Side-chain substitutions in a minibinder against a Clostridium helix-turn-helix protein

The starting design was a helical minibinder modelled against a helix-turn-helix domain-containing protein from Clostridium, of which the sequence here may be a single domain.

Target: MRILNIVENARKRLKLTQKNLAIKCRTRQSYISEIENYKRIPSKRLLLKLSKNLDLCPILIMQECLCRDCKIKEGCGIGKIIAKK

Starting binder: SEWAKLLTPEQAKRFNKYSNDIHSYFNRIKKVKGDKGLVRMYRRNIESNRRKVVEILKDKTHEQKVEIAVLRYKEIQEKRKAELEEKKEEAAQ

This is the structural model for those sequences.
């Protein structure tokens, strides 16, 4: 089953093709496709561009890209580093 | 730490709670992907927690949010590396 990607949803809501979004982000269409299909993690630069062009929180974009195939049983956030106890 | 420049302790605690809940729901979806009703329910819970994360971070700029995302990515990669090393040790025994 394909889990619906937050980038793909936002892109389609704005009625943009992958190529349209790639042009707006100054990147390759293949990079957009790989992100939407969980094959690649956006660079810091692209994450910012995606966030602005799609009006999405960058945290949610990155979380989507990282959590699909993650097998870490414990929390994957920042709580172990910042939240003591 | 790098986190203290970006989030207060209270913001970090709430961010971590909702992010961990989202992670848990993604894992549950993997286990029940043949049950479309449960998948829809878990997706709704993910969206609810995503809205809470956005609210916690509403005072941050896009650039600050990107930095938070990058730090979280680094932590996740460290955990994945540790898990891979643990599996290698188990296989060697």
């Amino acid at each position: 089953m394909r889990i619906l990607n937050i980038v793909e949803n936002a892109r389609k809501r704005l009625k943009l093709t992958q190529k349209n979004l790639a042009i707006k982000c100054r990147t390759r269409q293949s990079y957009i496709s790989e992100i939407e299909n969980y094959k690649r993690i956006p660079s810091k630069r692209l994450l910012l561009k995606l966030s602005k062009n799609l009006d999405l929180c960058p945290i949610l974009i990155m979380q989507e890209c990282l959590c699909r195939d993650c097998k870490i049983k414990e929390g994957c956030g920042i709580g172990k580093i910042i939240a003591k106890k | 730490s790098e986190w203290a420049k970006l989030l207060t302790p209270e913001q970090a605690k709430r961010f971590n709670k909702y992010s961990n809940d989202i992670h848990s729901y993604f894992n549950r979806i993997k286990k029940v992907k043949g049950d479309k009703g449960l998948v829809r329910m878990y997706r709704r819970n993910i969206e609810s927690n995503r809205r809470k994360v956005v609210e916690i971070l509403k005072d941050k700029t896009h650039e600050q949010k990107v930095e938070i995302a990058v730090l979280r990515y680094k932590e996740i990669q460290e955990k994945r590396k540790a898990e891979l090393e643990e599996k290698k040790e188990e296989a060697a025994q």

The binder's fourth helix ran past target Lys44, Leu47, Pro58, Ile59, Met62 and Leu66, with binder Glu63 and Glu67 forming salt bridges to target Lys52 and Lys44. Its second helix lay along the target's cysteine-rich C-terminal stretch, and its third touched target Leu60 and Glu64. All structures and binding effects here were computed, not measured, and may be mistaken.

Each step made substitutions in the binder and was compared with the reference, the best design so far. Only substitutions that improved on it were carried forward.

Carrying Leu57Ala and Glu63Met, the binder was predicted to bind far worse than the starting design. Leu57 had rested against target Ile59, and Glu63 had paired with target Lys52. The variant could not be placed reliably. Lost hydrophobic bulk, lost charge or both may have been responsible.

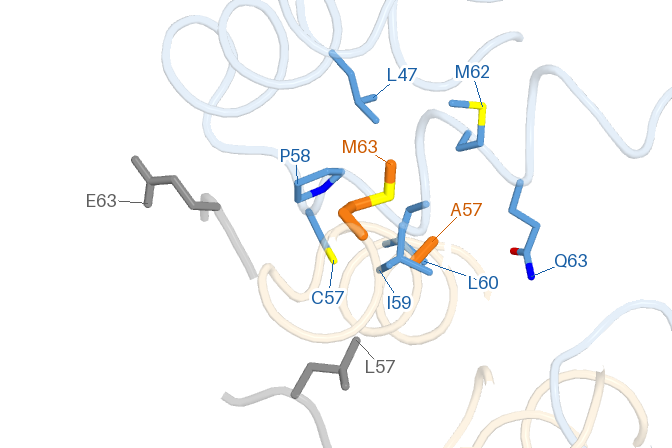
Leu57Ala and Glu63Met laid onto the earlier pose near target Ile59 and Leu60, with old side chains gray, new ones orange and target residues blue. Only one of the repeated predictions is pictured each time, with dashes for its possible hydrogen bonds; the discussion ignores those that don't recur across predictions.

For Val70Phe, predicted affinity was higher, and this variant became the reference. On the fourth helix, valine had touched only target Lys44, whereas phenylalanine also reached target Ser43, Leu47 and Met62. The larger side chain probably filled space that valine left open.

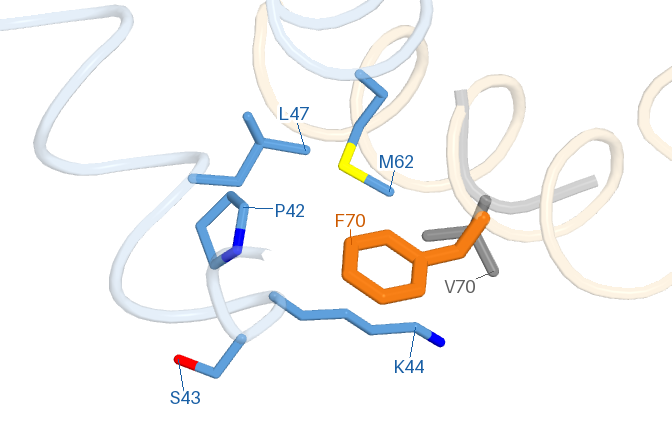
Val70Phe beside target Ser43, Lys44, Leu47 and Met62.

Introducing Asn16Tyr and Asn20Ile on the second helix lowered predicted binding. Asn16 had hydrogen-bonded to the backbone of target Gly79, which Asn20 only grazed. Both replacements leaned on target Ile82 instead, and binder Phe26 and Lys30 lost contacts around target Cys67. Greasier side chains may have drawn this helix out of position.

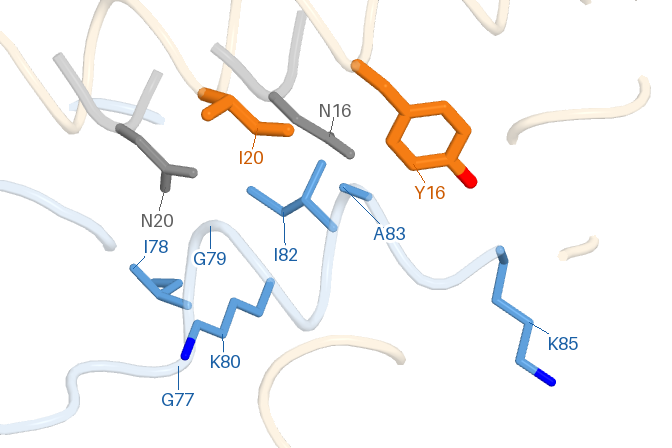
Asn16Tyr and Asn20Ile near target Gly79, Ile82 and Ala83.

The variant with Asn16Gln and Glu83Lys looked like a better binder in the prediction and became the reference. Gln16 gave up the hydrogen bond to target Gly79 and only brushed target Ile78, so that bond appeared dispensable. On the fourth helix, Lys83 reached target Ile72, where glutamate had made no lasting contact. Neither substitution could be credited alone.

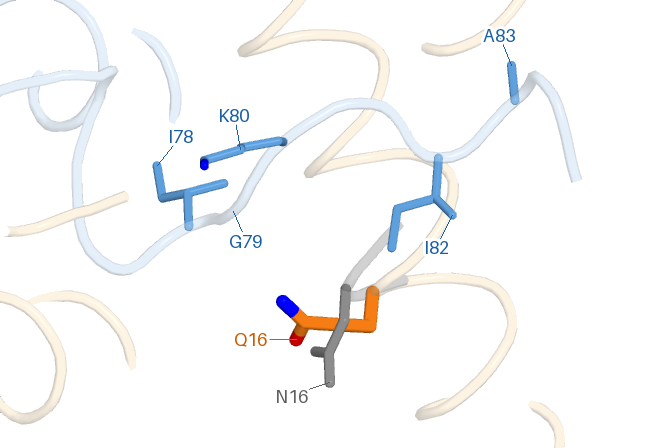
Asn16Gln near target Ile78 and Gly79.

With Lys65Leu, the predicted grip on the target loosened sharply. Leucine lay against target Pro58 and Ile59 just as lysine had, so the local contacts did not explain the drop. Elsewhere, binder Arg72 lost its hydrogen bond to target Gln63, and binder Arg80 came away from target Leu66.

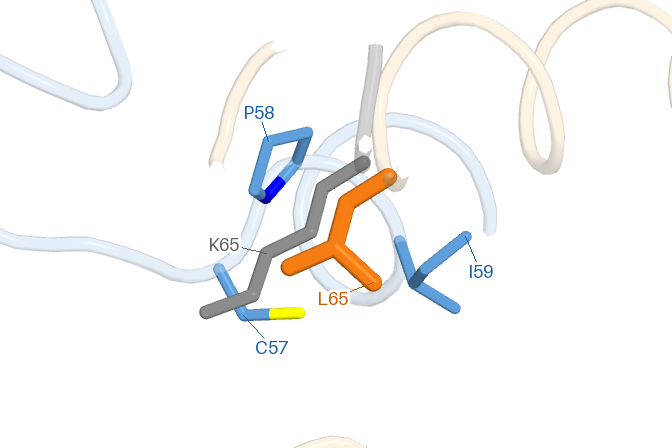
Lys65Leu beside target Pro58 and Ile59.

Carrying Ile22Leu and Ala69Val, the binder was expected to bind far worse than the reference. Position 22 stayed at the fringe of target Gln63. Ala69 had nestled against target Ile59 and Met62; valine also met target Pro58, and the binder shifted. A branched side chain may have crowded this site, though it was not tested alone.

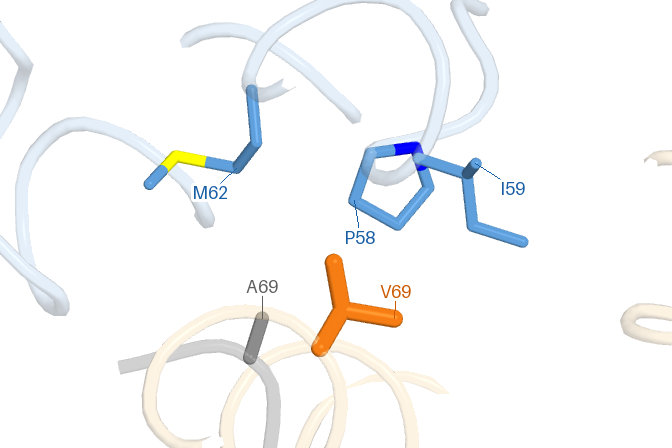
Ala69Val with target Pro58, Ile59 and Met62, the old binder laid onto the new pose.

For Ile76Leu with Arg80Lys, predicted affinity was much lower. Leu76 kept target Leu66 but lost target Ile78. Arg80 had hydrogen-bonded to the backbone of target Leu66 and lain against that residue, Cys70 and Ile72, whereas lysine merely skimmed target Asp69. The pose moved, perhaps because lysine could not replace arginine's broad guanidinium group.

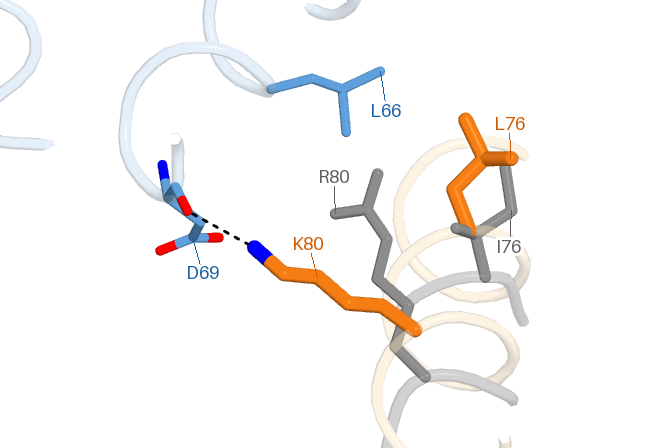
Ile76Leu and Arg80Lys near target Leu66 and Asp69, the old binder laid onto the new pose.

Introducing Ala92Ser left predicted binding essentially intact. Neither residue, near the binder's C-terminus, made lasting contact with the target, so the added hydroxyl presumably had little to affect.

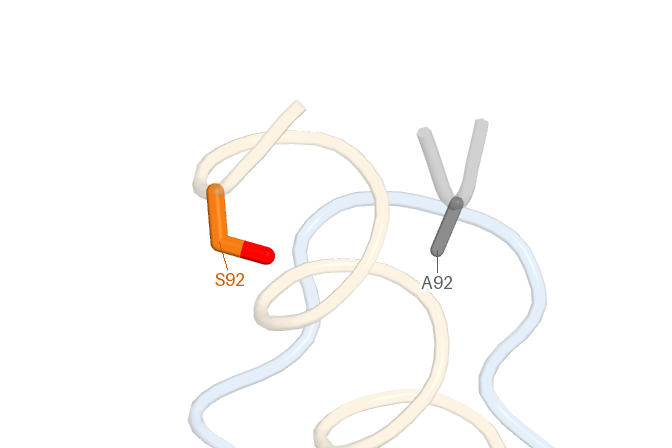
Ala92Ser, the old binder laid onto the new pose, with no target residue close enough to draw.

The variant with Lys30Leu and Arg72Ala looked like a worse binder in the model. Lys30 had been at the edge of target Cys67, and leucine settled against target Lys71 and Ile72. Alanine could not keep Arg72's hydrogen bond to target Gln63, and the binder shifted. Either change could have moved it.

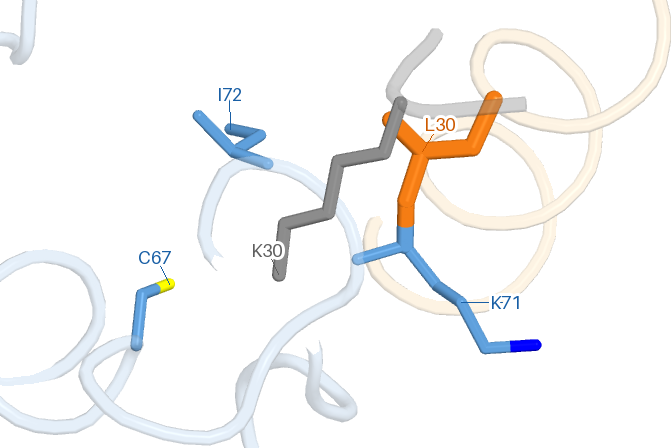
Lys30Leu near target Cys67, Lys71 and Ile72.

With Phe70His and Gln93Thr, the predicted grip neither tightened nor loosened appreciably. Histidine lost target Leu47 but kept Ser43, Lys44 and Met62, and hydrogen-bonded to the backbone of target Pro42 and Lys44. Polar contacts may have offset the lost packing. Position 93 stayed clear of the target.

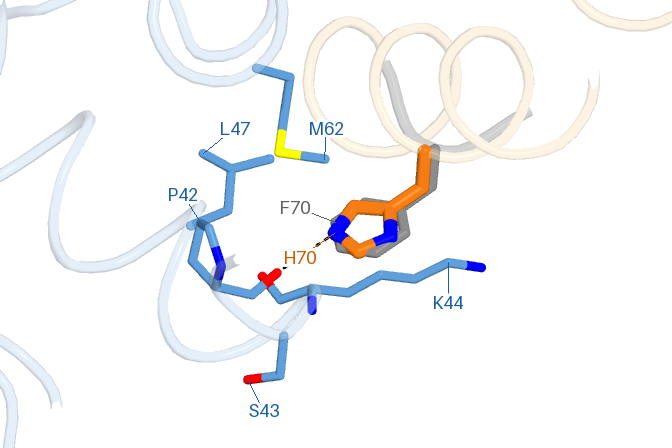
Phe70His beside target Pro42, Ser43, Lys44, Leu47 and Met62.

Carrying Ile76Val, the binder was predicted to bind like the reference. Valine, branched like isoleucine but one carbon smaller, still touched target Leu66 and Ile78, so that carbon seemed unnecessary.

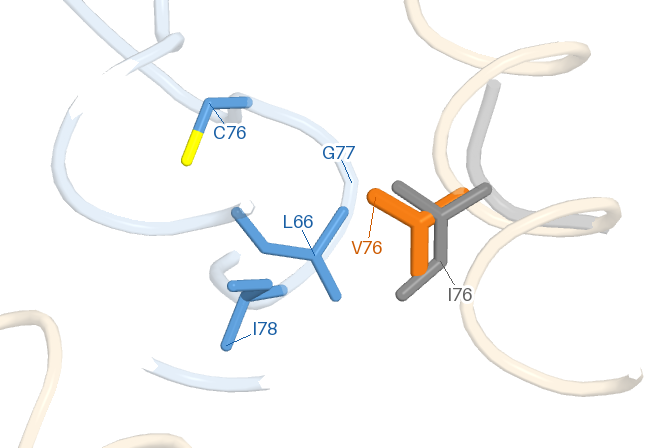
Ile76Val with target Leu66 and Ile78.

For Lys65Ile with Tyr73His, predicted affinity was much lower, and the binder adopted a different pose. Ile65 added target Ile82 to Pro58 and Ile59. His73 kept target Ile41 and Met62, bonding to the latter's backbone, but lost target Leu66. The smaller ring may have hurt, although replacing Lys65 alone had already been costly.

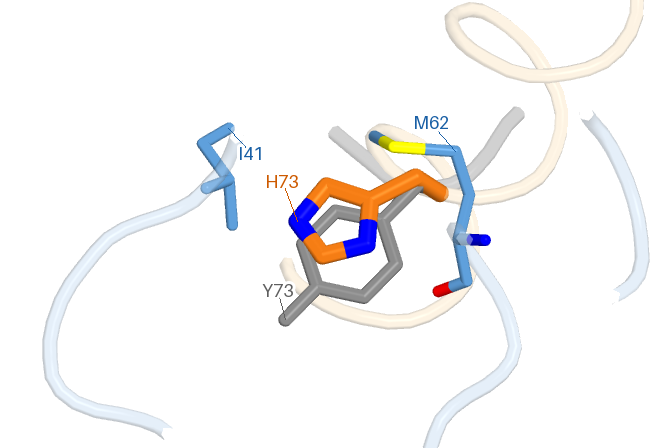
Tyr73His with target Ile41 and Met62, the old binder laid onto the new pose.

Introducing Leu6Lys and Arg50Asn raised predicted binding, giving a new reference. Position 6, on the first helix, had no lasting target contact before or after. On the third helix, Asn50 kept target Leu60 but gave up arginine's contact with target Ile6 and its salt bridge to target Glu64. The contacts did not explain the gain, but the bridge appeared expendable.

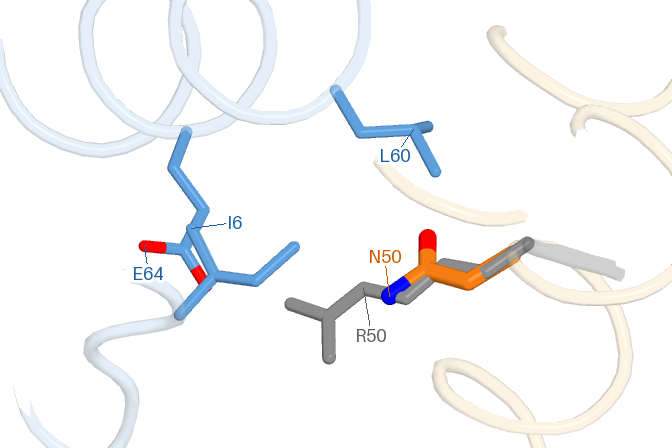
Arg50Asn near target Ile6, Leu60 and Glu64.

The Ile68Lys variant looked like a far worse binder in the prediction and had no dependable pose. Ile68, on the fourth helix, had sat against target Ile59. A charge was probably hard to accommodate against that hydrophobic side chain.

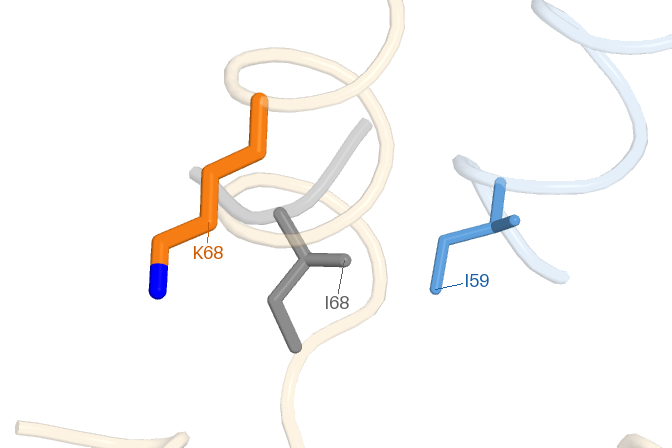
Ile68Lys beside target Ile59, the variant laid onto the earlier pose.

With Gln16Ile and Arg72Lys, the predicted grip loosened. Gln16 had by then settled against target Ile82, whereas isoleucine hardly reached target Ala83. Lys72 preserved the hydrogen bond to target Gln63, but binder Gln77 and Arg80 stopped packing against target Leu66. Keeping that bond was apparently not enough.

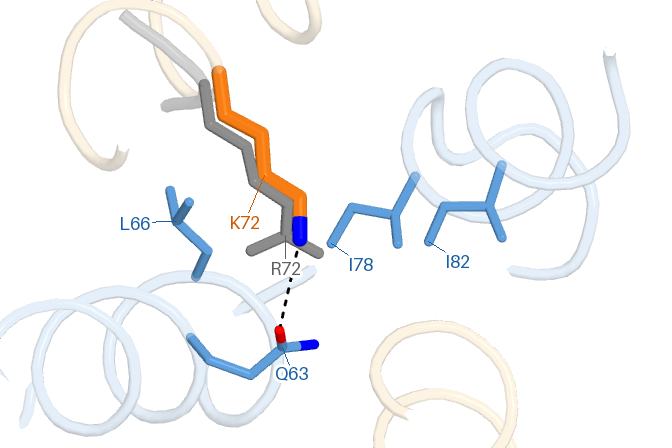
Arg72Lys near target Gln63 and Leu66.

Carrying Phe70Met and Lys79Gln, the binder was expected to bind about as well as the reference. Met70 kept target Lys44 and Leu47 and traded Ser43 for Met62, suggesting that size mattered more than aromaticity. Lys79 had grazed target Ile81 and Lys84, while glutamine hydrogen-bonded to the backbone of target Lys80, with no evident net benefit.

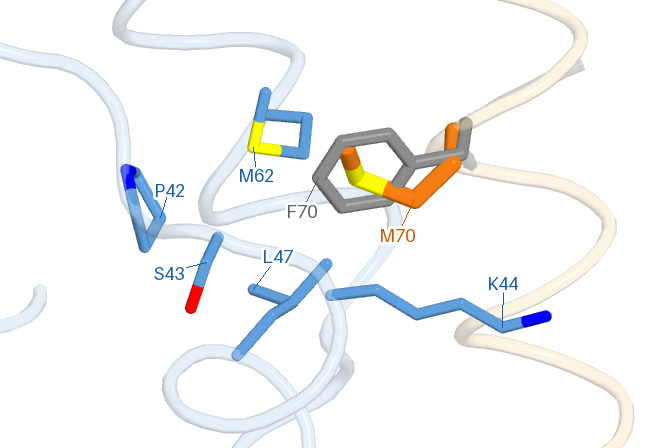
Phe70Met beside target Ser43, Lys44, Leu47 and Met62.

For Lys30Arg, predicted affinity was similar. Arginine retained the hydrogen bond that Lys30 made in this reference to the backbone of target Cys67, and also touched target Ile3. Either long, basic side chain seemed to serve.

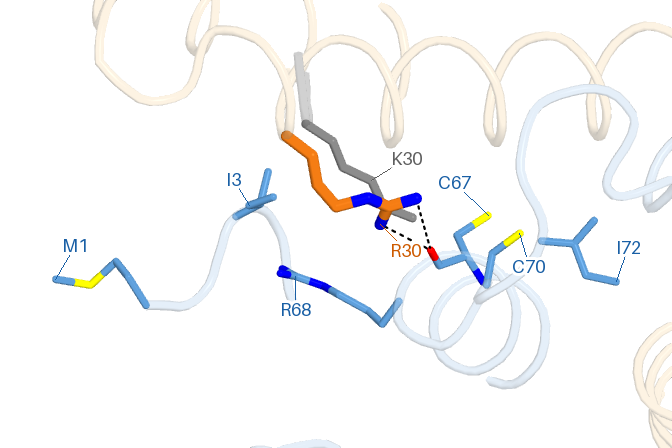
Lys30Arg near target Ile3 and Cys67.

Introducing Asn20Ala and Lys87Glu left predicted binding about where it was. Alanine dropped the hydrogen bond Asn20 had been making to the backbone of target Gly79, and Glu87 brushed target Ile72, which lysine had not. The bond probably mattered little, unless new contacts, such as binder Gln16 with target Ile81, compensated.

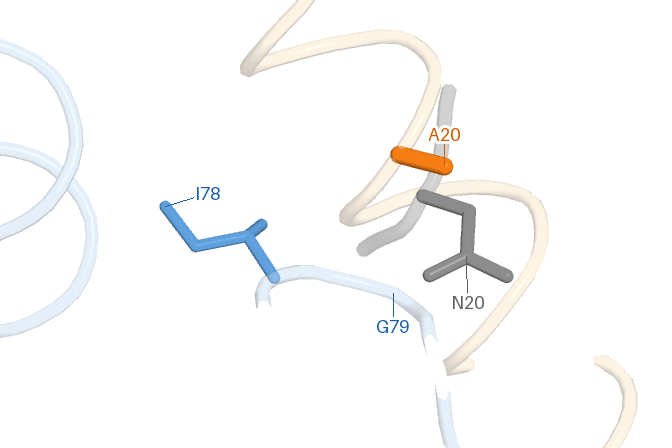
Asn20Ala near target Ile78 and Gly79.

The variant with Ile22Glu and Ala69Glu looked like a worse binder in the model. Glu22 scarcely touched target Gln63, against which isoleucine had packed. Glu69 kept alanine's partners, target Ile59 and Met62, likely at the cost of placing a charge among hydrophobic groups. Binder Ile68 lost target Ile59, and Arg72 lost its bond to target Gln63.

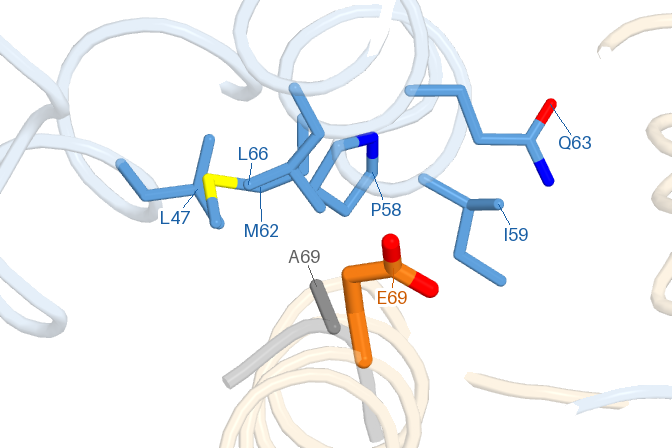
Ile22Glu and Ala69Glu were made together, and this view shows Ala69Glu near target Ile59, Met62 and Gln63.

The best design overall carried Leu6Lys, Asn16Gln, Arg50Asn, Val70Phe and Glu83Lys. It was predicted to bind far better than the starting design, with a confidently modelled interface.

Best binder: SEWAKKLTPEQAKRFQKYSNDIHSYFNRIKKVKGDKGLVRMYRRNIESNNRKVVEILKDKTHEQKVEIAFLRYKEIQEKRKAKLEEKKEEAAQ

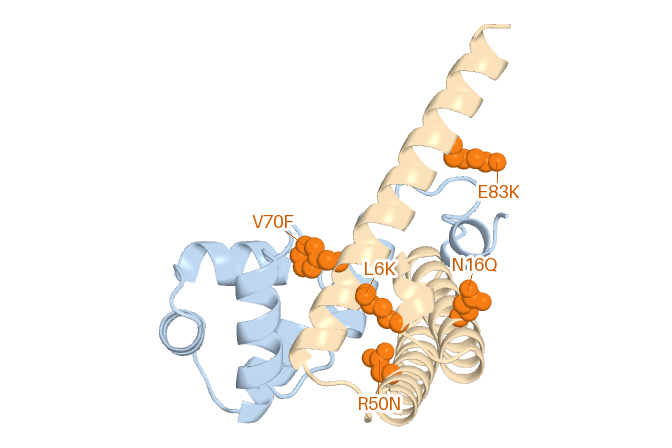
The whole final complex, with the target pale blue, the binder pale orange and side chains that differ from the start as orange spheres.

The predictions favored an interface carried mainly by the binder's fourth helix, supported by His23 and Phe26 of the second helix around target Cys67. Binder position 70 did best with something larger than valine beside target Lys44, with phenylalanine, histidine and methionine performing similarly. Single substitutions supported hydrophobic Ile68 against target Ile59, lysine over leucine at binder position 65, isoleucine or valine at 76, and lysine or arginine at 30.

Paired substitutions gave less certain support for keeping the binder's small Ala69 against target Ile59 and Met62, aromatic Tyr73 against target Met62 and Leu66, Arg72 and Arg80 as hydrogen-bond donors to target Gln63 and Leu66, and Leu57 and Glu63. The predictions argued against charge at binder position 68 and, more tentatively, against bulk or charge at 69 and large hydrophobic residues at 16. They did not require the salt bridge to target Glu64, and added contacts alone were no guide to better predicted binding.